The starting design was a nanobody set against a bacterial dUTP diphosphatase, an enzyme that hydrolyses dUTP. Nothing was measured in the lab: the structures and the effect of every change were computed. Residues are numbered sequentially along each chain.

Target: MPSKAYPGDLGFDLYASVDCEIPPSEQAAVGTGITVEMPEGWGGILKDRSSMALKRIYISAGVIDQGYRGEIKALLRNESQVTYKIRRGDKIAQMVPVQVTDWTVMETSGLKDTDRDANGFGSSGK

Starting nanobody: QVQLQESGGGLVQAGGSLRLSCAASGRDIRIPGMGWYRQAPGKERELVATISEELGTNYADSVRGRFTIARDNAKNTVYLQMNSLNPEDTAVYYCNAFAFVYERRRFGGYWGQGTQVTVSS

Predicted structure:
């Protein structure tokens, strides 16, 4: 269950709904048990946790386009030399709602850059 | 769950102004976004303006400069100040809240019933 943000904090913490392991140089889509029906005019960006990034675990695809319906999954890539273990209930990402325009449609597949990739959604740019 | 109540619609002459309001209520909810949409007879519903919890705004080109969206986070209420109205603004105006409902572990959009705005020439 995502926790409430601090006053002034606009993100939603996301927690793993399953146990899993991510071997070195691999990635996994980790479920959160949170669903979304993203309304027109809005999208979401998944952000890394600093503690995980220090261990070289990054979000590979982090954009949820308007119109998306389904479970929020964090696509995590392990850039370290050791297997990263995730337990159910571990905080694994934060989702930040964003306002969108029509230019954000149609990125449907493929992972992109090193830090914040879209999981089948349109690119946010930076 | 999430209930939305619009008010402030009505009949106004071209060049006039109206202010719409919409209050959202619900148990254990957080509302990262609110917005106004409109639907004229025989047309698809279109986005008018959105506003985030941090009060960032976005407007459709057709209303930019004439309409102002504002939000009172303490009351979960969104407003639309509509100035320089013209007959093409005639539509049913719908409030929408992009909300997280903790009990259901779900983000979604929730709609009000709509309020009629009619601009006479």
């Amino acid at each position: 269950m995502p926790s409430k943000a601090y006053p002034g904090d606009l993100g939603f913490d996301l927690y793993a709904s399953v146990d899993c392991e991510i071997p070195p140089s691999e990635q996994a889509a980790v479920g959160t048990g949170i669903t979304v029906e993203m309304p027109e005019g809005w999208g979401g960006i998944l952000k890394d946790r600093s503690s995980m990034a220090l261990k070289r675990i990054y979000i590979s695809a982090g954009v949820i386009d308007q119109g998306y319906r389904g479970e929020i999954k964090a696509l995590l890539r392990n850039e370290s030399q050791v297997t990263y273990k995730i337990r159910r209930g571990d905080k694994i990402a934060q989702m930040v709602p964003v306002q969108v325009t029509d230019w954000t449609v149609m990125e449907t597949s493929g992972l992109k850059d090193t830090d914040r990739d879209a999981n089948g959604f349109g690119s946010s740019g930076k | 769950q999430v209930q939305l109540q619009e008010s402030g619609g009505g009949l106004v002459q071209a060049g006039g102004s109206l202010r719409l309001s919409c209050a959202a209520s619900g148990r254990d909810i957080r509302i990262p976004g609110m917005g106004w949409y409109r639907q004229a007879p025989g047309k698809e519903r279109e986005l008018v303006a959105t506003i985030s919890e941090e009060l960032g705004t976005n407007y459709a080109d057709s209303v930019r400069g004439r309409f102002t969206i504002a939000r009172d986070n303490a009351k979960n209420t969104v407003y639309l100040q509509m100035n320089s109205l013209n007959p093409e603004d005639t539509a049913v105006y719908y409030c929408n809240a992009f909300a997280f409902v903790y009990e259901r572990r779900r983000f979604g959009g929730y709609w009000g019933q709509g309020t009629q705005v009619t601009v006479s020439s």

CDR3 paired with a target strand, its Arg105 and Phe107 making backbone hydrogen bonds to target Thr35 and Glu37, while its Phe98, Phe100 and Phe107 covered a hydrophobic surface. Arg30 of CDR1 reached the target loop around Asp9, and CDR2 lay against target Trp42 and Gln99. Each trial altered the best design so far, called the template.

## Trial 1: CDR1 and CDR3

R30H/F107H made the modelled interaction weaker. Arg30 had hydrogen-bonded to the backbone of target Asp9 and Gly11; histidine found no stable partner. Phe107 had nestled among target Phe12, Ile34, Val36, Ile72 and Met95, whereas the more polar His107 kept the strand pairing but packed only against Ile34. Either loss could have mattered.

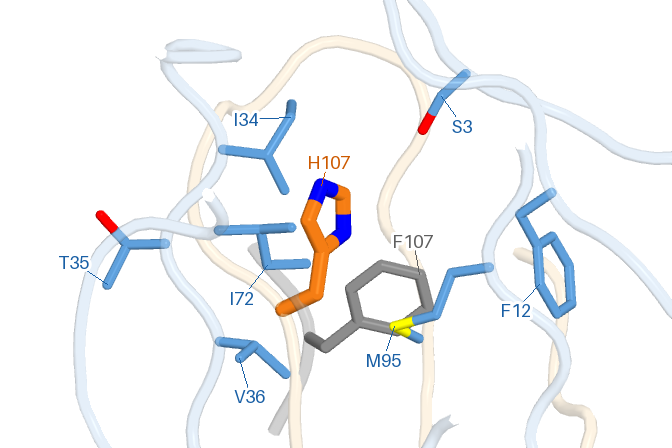
F107H near target Phe12, Ile34, Val36, Ile72 and Met95, with the old side chain gray, the new one orange and target residues blue. Only one of the repeated predictions is pictured each time, with dashes for its possible hydrogen bonds; the text follows the consensus of the predictions, so the two can differ.

## Trial 2: CDR2

E54T/G56S was expected to help, and became the template. Thr54 rested on target Leu10 as glutamate had, and Ser56 added a side-chain hydrogen bond to target Gln99 alongside the backbone one. The contacts do not establish which change mattered, or why.

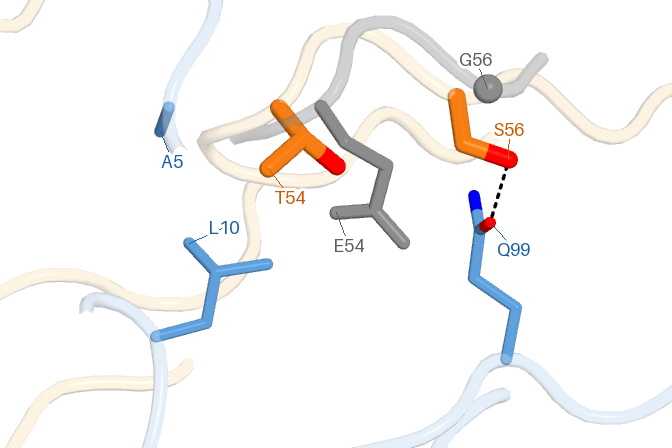
E54T/G56S with target Ala5, Leu10 and Gln99.

## Trial 3: CDR2 and CDR3

With S52G/F98W, the design was far less likely to bind, by the model. Gly52 gave up serine's packing on target Trp42. Trp98 kept phenylalanine's partners and added target Phe12, but the nanobody shifted, and its framework Tyr37 lost a hydrogen bond to target Glu40. The larger ring may have been hard to accommodate.

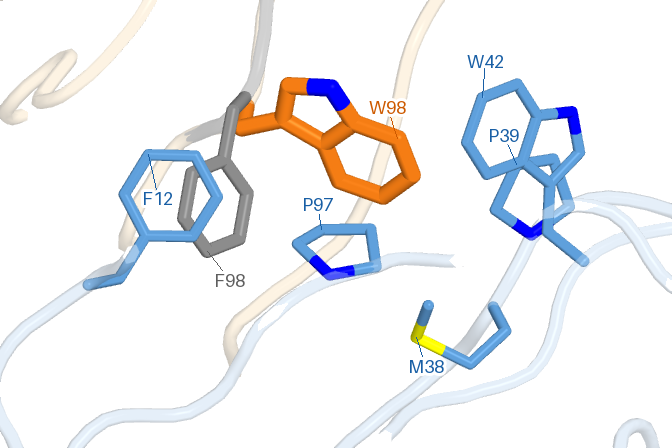
F98W near target Phe12, Met38, Pro39, Trp42 and Pro97, with the old binder laid onto the new pose.

## Trial 4: CDR3

G109S strengthened the modelled interaction and was carried forward. Glycine had only grazed target Glu37 and Pro39; serine packed against both, and the binder's Phe98 gained target Val36. A small side chain probably filled spare room beside the paired strands.

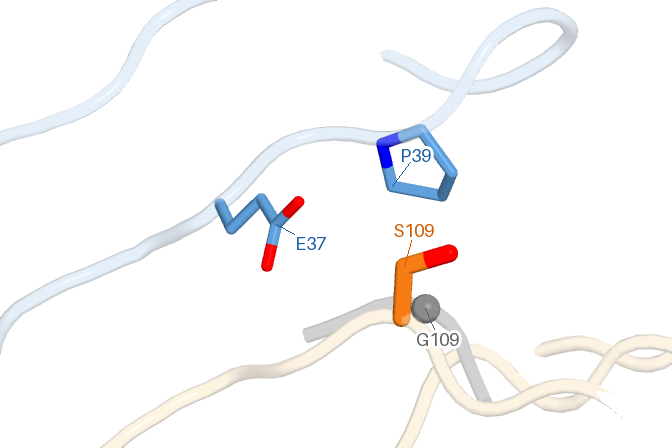
G109S beside target Glu37 and Pro39.

## Trial 5: CDR3

The model expected F107L/S109L to hurt. Leu107 preserved the backbone pairing, but of the ring's hydrophobic partners retained only target Val36. Leu109 touched target Pro39 but, unlike serine, not Glu37, and the binder's Tyr37 and Thr50 each lost a hydrogen bond. Leucine may cover this surface too poorly at 107, though the changes were not separated.

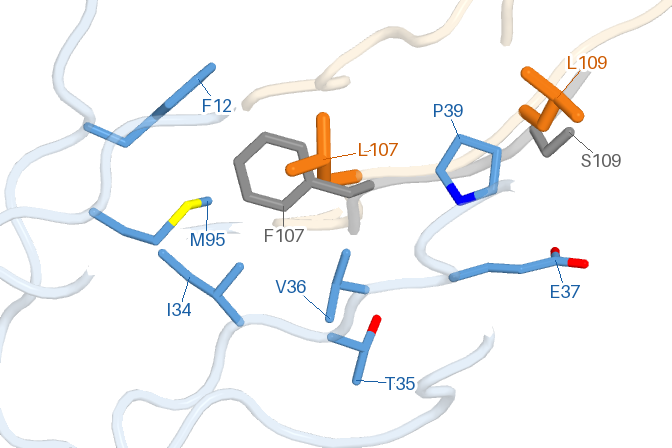
F107L/S109L with target Phe12, Ile34, Val36, Glu37, Pro39 and Met95.

## Trial 6: CDR1 and CDR3

G33F/G108S left the modelled interaction much weaker. Both glycines had made scant contact. Phe33 now packed on target Trp42 and Pro97, and Ser108 hydrogen-bonded to target Glu37, but the pose moved, costing the binder's Arg30, Tyr37 and Thr50 contacts. One or both sites may have had little room for a side chain.

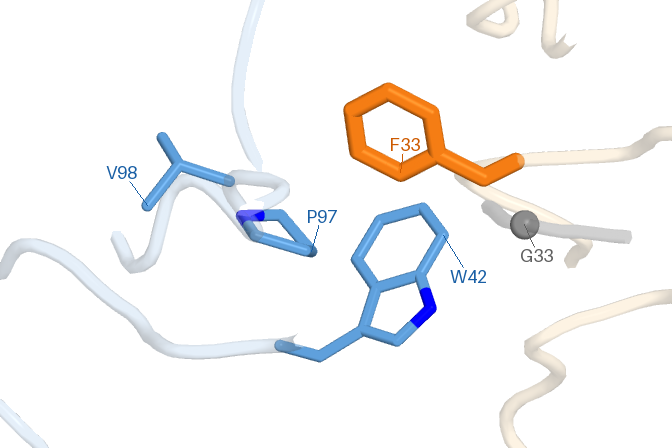
G33F against target Trp42, Pro97 and Val98.

## Trial 7: CDR2 and CDR3

S56L/F100V was expected to hurt badly. Leu56 kept only the backbone hydrogen bond to target Gln99. Phe100 had spanned target Phe12 and Ile34, while the shorter valine reached Phe12 alone, presumably leaving hydrophobic surface uncovered. This trial alone could not apportion the loss.

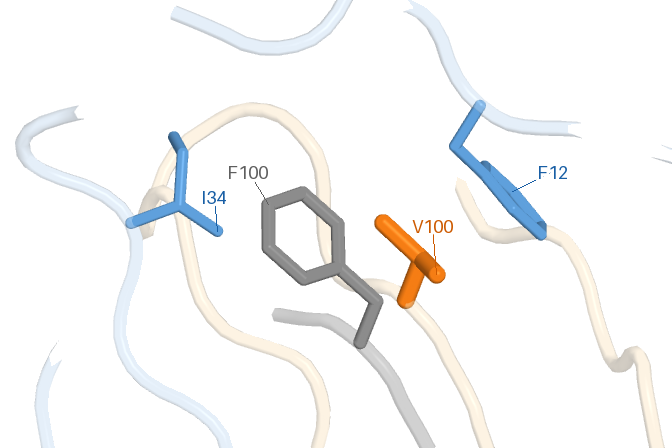
F100V near target Phe12 and Ile34.

## Trial 8: CDR2 and CDR3

S52N/N96M made binding more likely, by the model, and both changes entered the template. Asn52 kept serine's contact with target Trp42 and also reached Gln99. Met96 packed on target Pro39, which asparagine had merely brushed. Either longer side chain could have improved the fit.

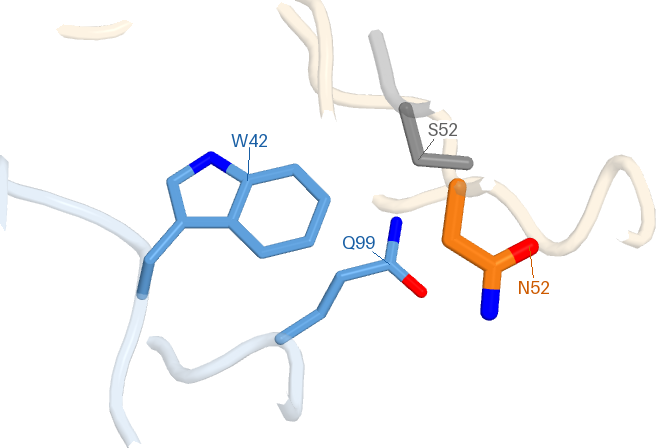
S52N with target Trp42 and Gln99.

## Trial 9: CDR2

S56Y left the modelled interaction about the same, so the template stood. Serine's side-chain hydrogen bond to target Gln99 disappeared while the backbone one remained, suggesting that the hydroxyl contributed little.

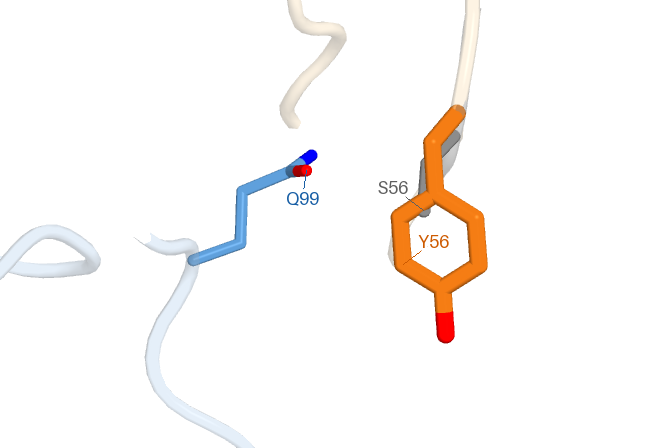
S56Y beside target Gln99.

## Trial 10: CDR1 and CDR2

Under R30I/E53N, the modelled interaction weakened. Ile30 packed on target Lys4 and Phe12 but could not replace arginine's hydrogen bonds to the backbone of target Asp9, Leu10 and Gly11. Asn53 bonded to that loop at Asp9, where glutamate had only skimmed Leu10, while the binder's Phe98 and Phe100 each lost a contact. As in trial 1, arginine's loss was a plausible but unisolated cause.

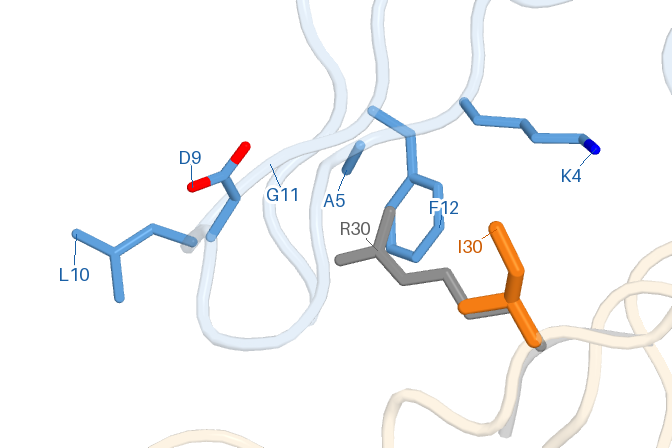
R30I with target Lys4, Asp9, Leu10, Gly11 and Phe12.

## Trial 11: CDR2

S56T was expected to make little difference and was not kept. Despite its hydroxyl, threonine made only the backbone hydrogen bond to target Gln99, much like tyrosine.

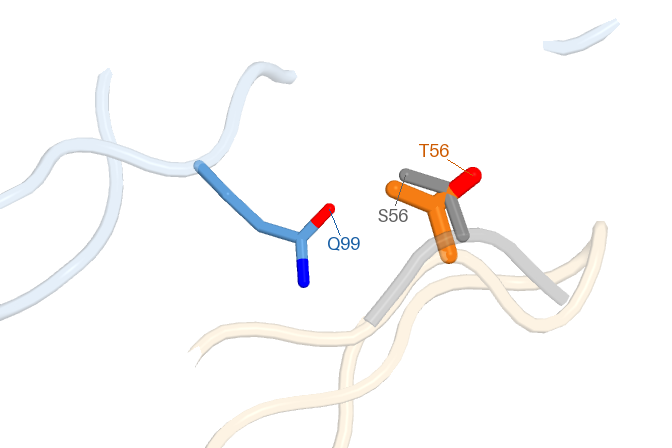
S56T next to target Gln99.

## Trial 12: CDR2

T50V made the design less likely to bind, by the model. Valine, similar in shape to threonine, packed on target Trp42 and Gln99, but both hydrogen bonds to Gln99 were gone. The binder's Asn52 and Ser56 also lost contacts with that glutamine, so the Thr50 hydroxyl probably organised this polar cluster.

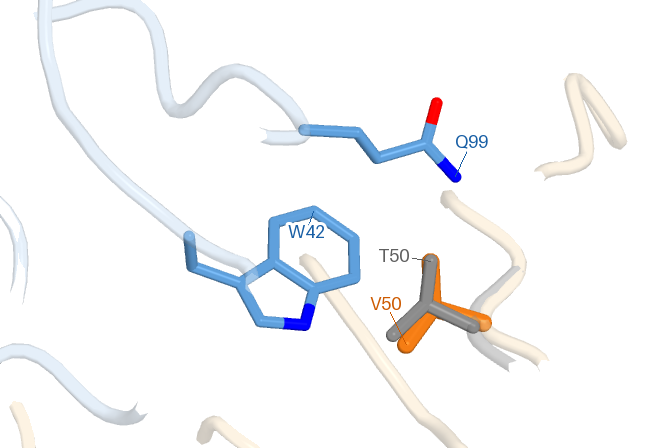
T50V against target Trp42 and Gln99.

## Trial 13: CDR1 and CDR3

D28Y/S109N had no clear effect on the modelled interaction and was set aside. Neither residue at 28 engaged the target consistently. Template Ser109 hydrogen-bonded to target Glu37 and touched Pro39; asparagine bonded to the Glu37 backbone and packed on both, apparently a fair exchange.

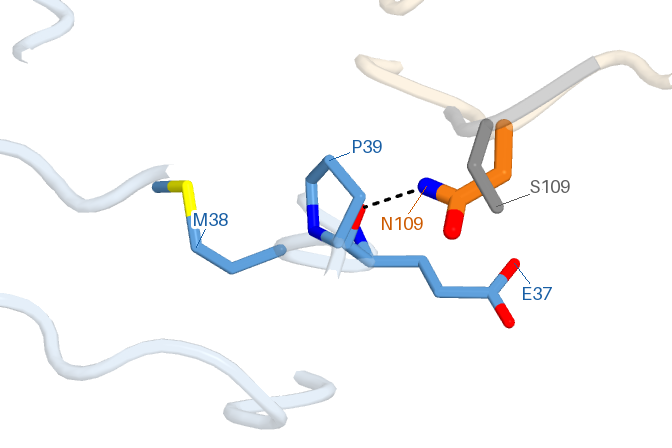
S109N with target Glu37, Met38 and Pro39.

## Trial 14: CDR3

F107V was expected to hurt. The strand pairing survived, but valine packed only on target Val36, abandoning Phe12, Ile34, Ile72 and Met95. This isolated change agreed with the histidine and leucine trials: the site appeared to need a large nonpolar ring.

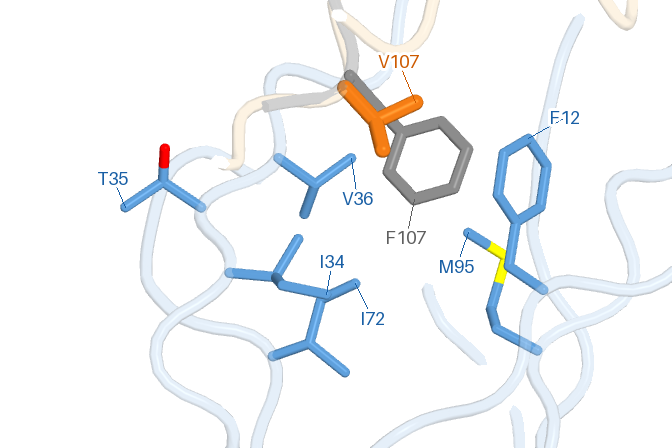
F107V among target Phe12, Ile34, Val36, Ile72 and Met95.

## Trial 15: CDR3

R106Y gave a weaker modelled interaction. In this template Arg106 only packed on target Thr35. Tyrosine kept that contact and added packing and a hydrogen bond with target Glu37, but the neighbouring Phe107 lost target Ile72. That disturbance, or removing a positive charge near the glutamate, may have outweighed the gains.

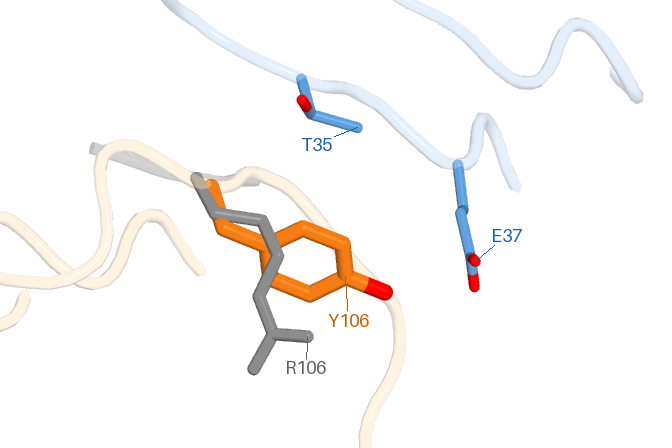
R106Y with target Thr35 and Glu37.

## Trial 16: CDR1

With D28E, the design was about as likely to bind, by the model, and the template stayed. The longer acid had no lasting target contact either, consistent with a position outside the interface.

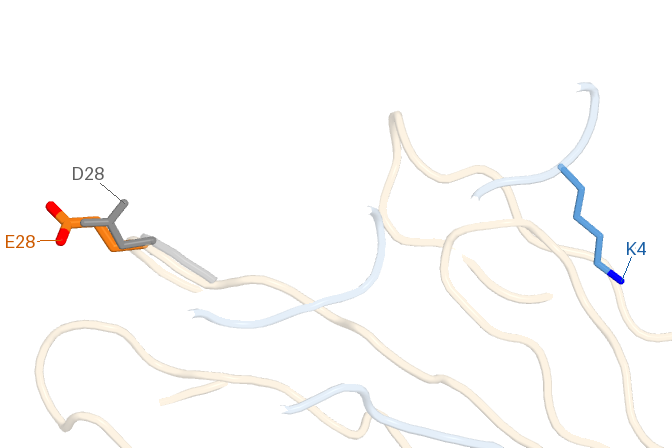
D28E near target Lys4.

## Trial 17: CDR3

M96N/Y102P weakened the modelled interaction. Restoring asparagine gave up most of the packing on target Pro39, while Pro102 touched target Met1 where tyrosine had no stable partner. This fitted a useful role for Met96, although proline may also have constrained the loop unfavorably.

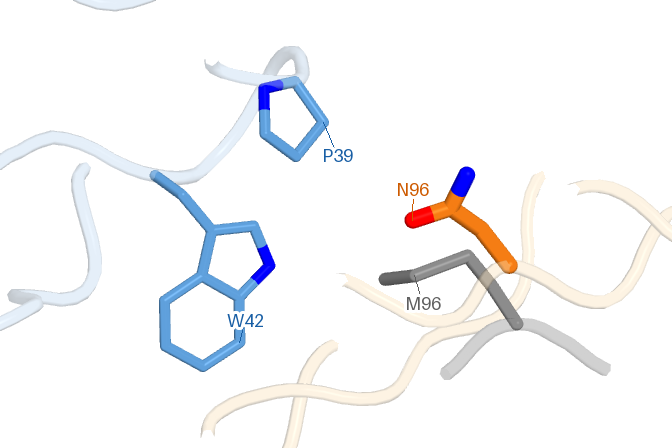
M96N near target Pro39 and Trp42.

## Trial 18: CDR2

S56L was expected neither to help nor to hurt, and was not adopted. Once again the side-chain hydrogen bond to target Gln99 went and the backbone one held. Leucine's harmlessness here pointed to F100V as the main cause of trial 7's large loss, though the template had since changed.

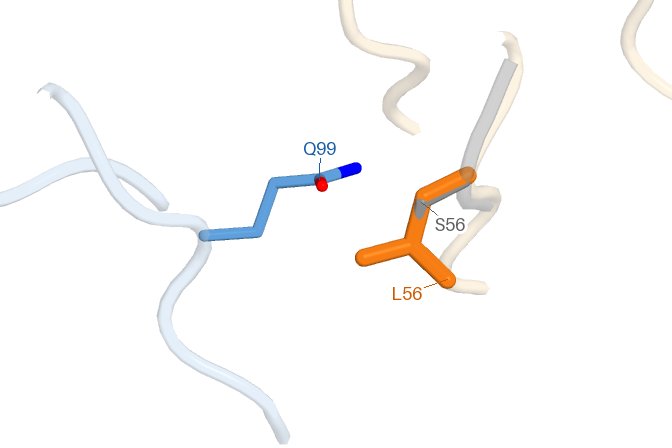
S56L beside target Gln99.

## What the predictions favor

The best design came from trial 8 and carried S52N/E54T/G56S/N96M/G109S. Its interface was confidently modelled, and it was far more likely to bind than the start, by the model.

Best design: QVQLQESGGGLVQAGGSLRLSCAASGRDIRIPGMGWYRQAPGKERELVATINETLSTNYADSVRGRFTIARDNAKNTVYLQMNSLNPEDTAVYYCMAFAFVYERRRFGSYWGQGTQVTVSS

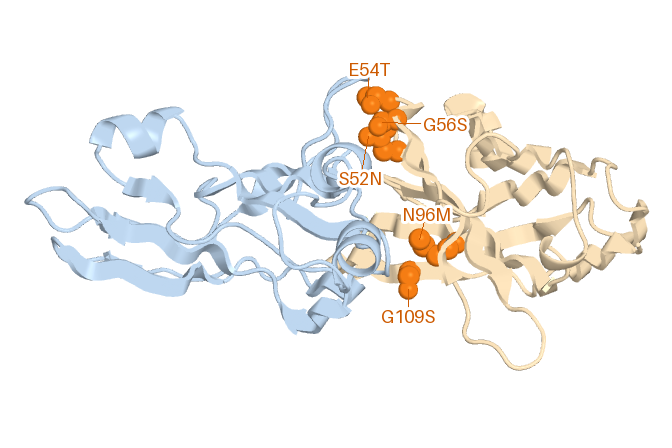
The whole final complex, with the target pale blue, the binder pale orange and side chains that differ from the start as orange spheres.

The predictions favor a CDR3 that pairs with target Thr35 and Glu37 and lays phenylalanines over the adjoining hydrophobic surface. The evidence is firmest for binder Phe107, and less direct for Phe100 and Phe98. Around this core, they favor Thr50 hydrogen-bonding to target Gln99, a small polar residue at binder position 109, Arg106 over tyrosine, and probably Arg30 against the backbone of the target's Asp9 loop. Asn52 with Met96, and Thr54 with Ser56, were favored as pairs, although binder position 56 accepted varied side chains, as did 28.

The things to avoid are shrinking the rings at binder positions 100 and 107, removing the hydroxyl at 50 and, more tentatively, adding bulk at 33, 98 or 108, where new contacts came with a displaced pose and much weaker predicted binding.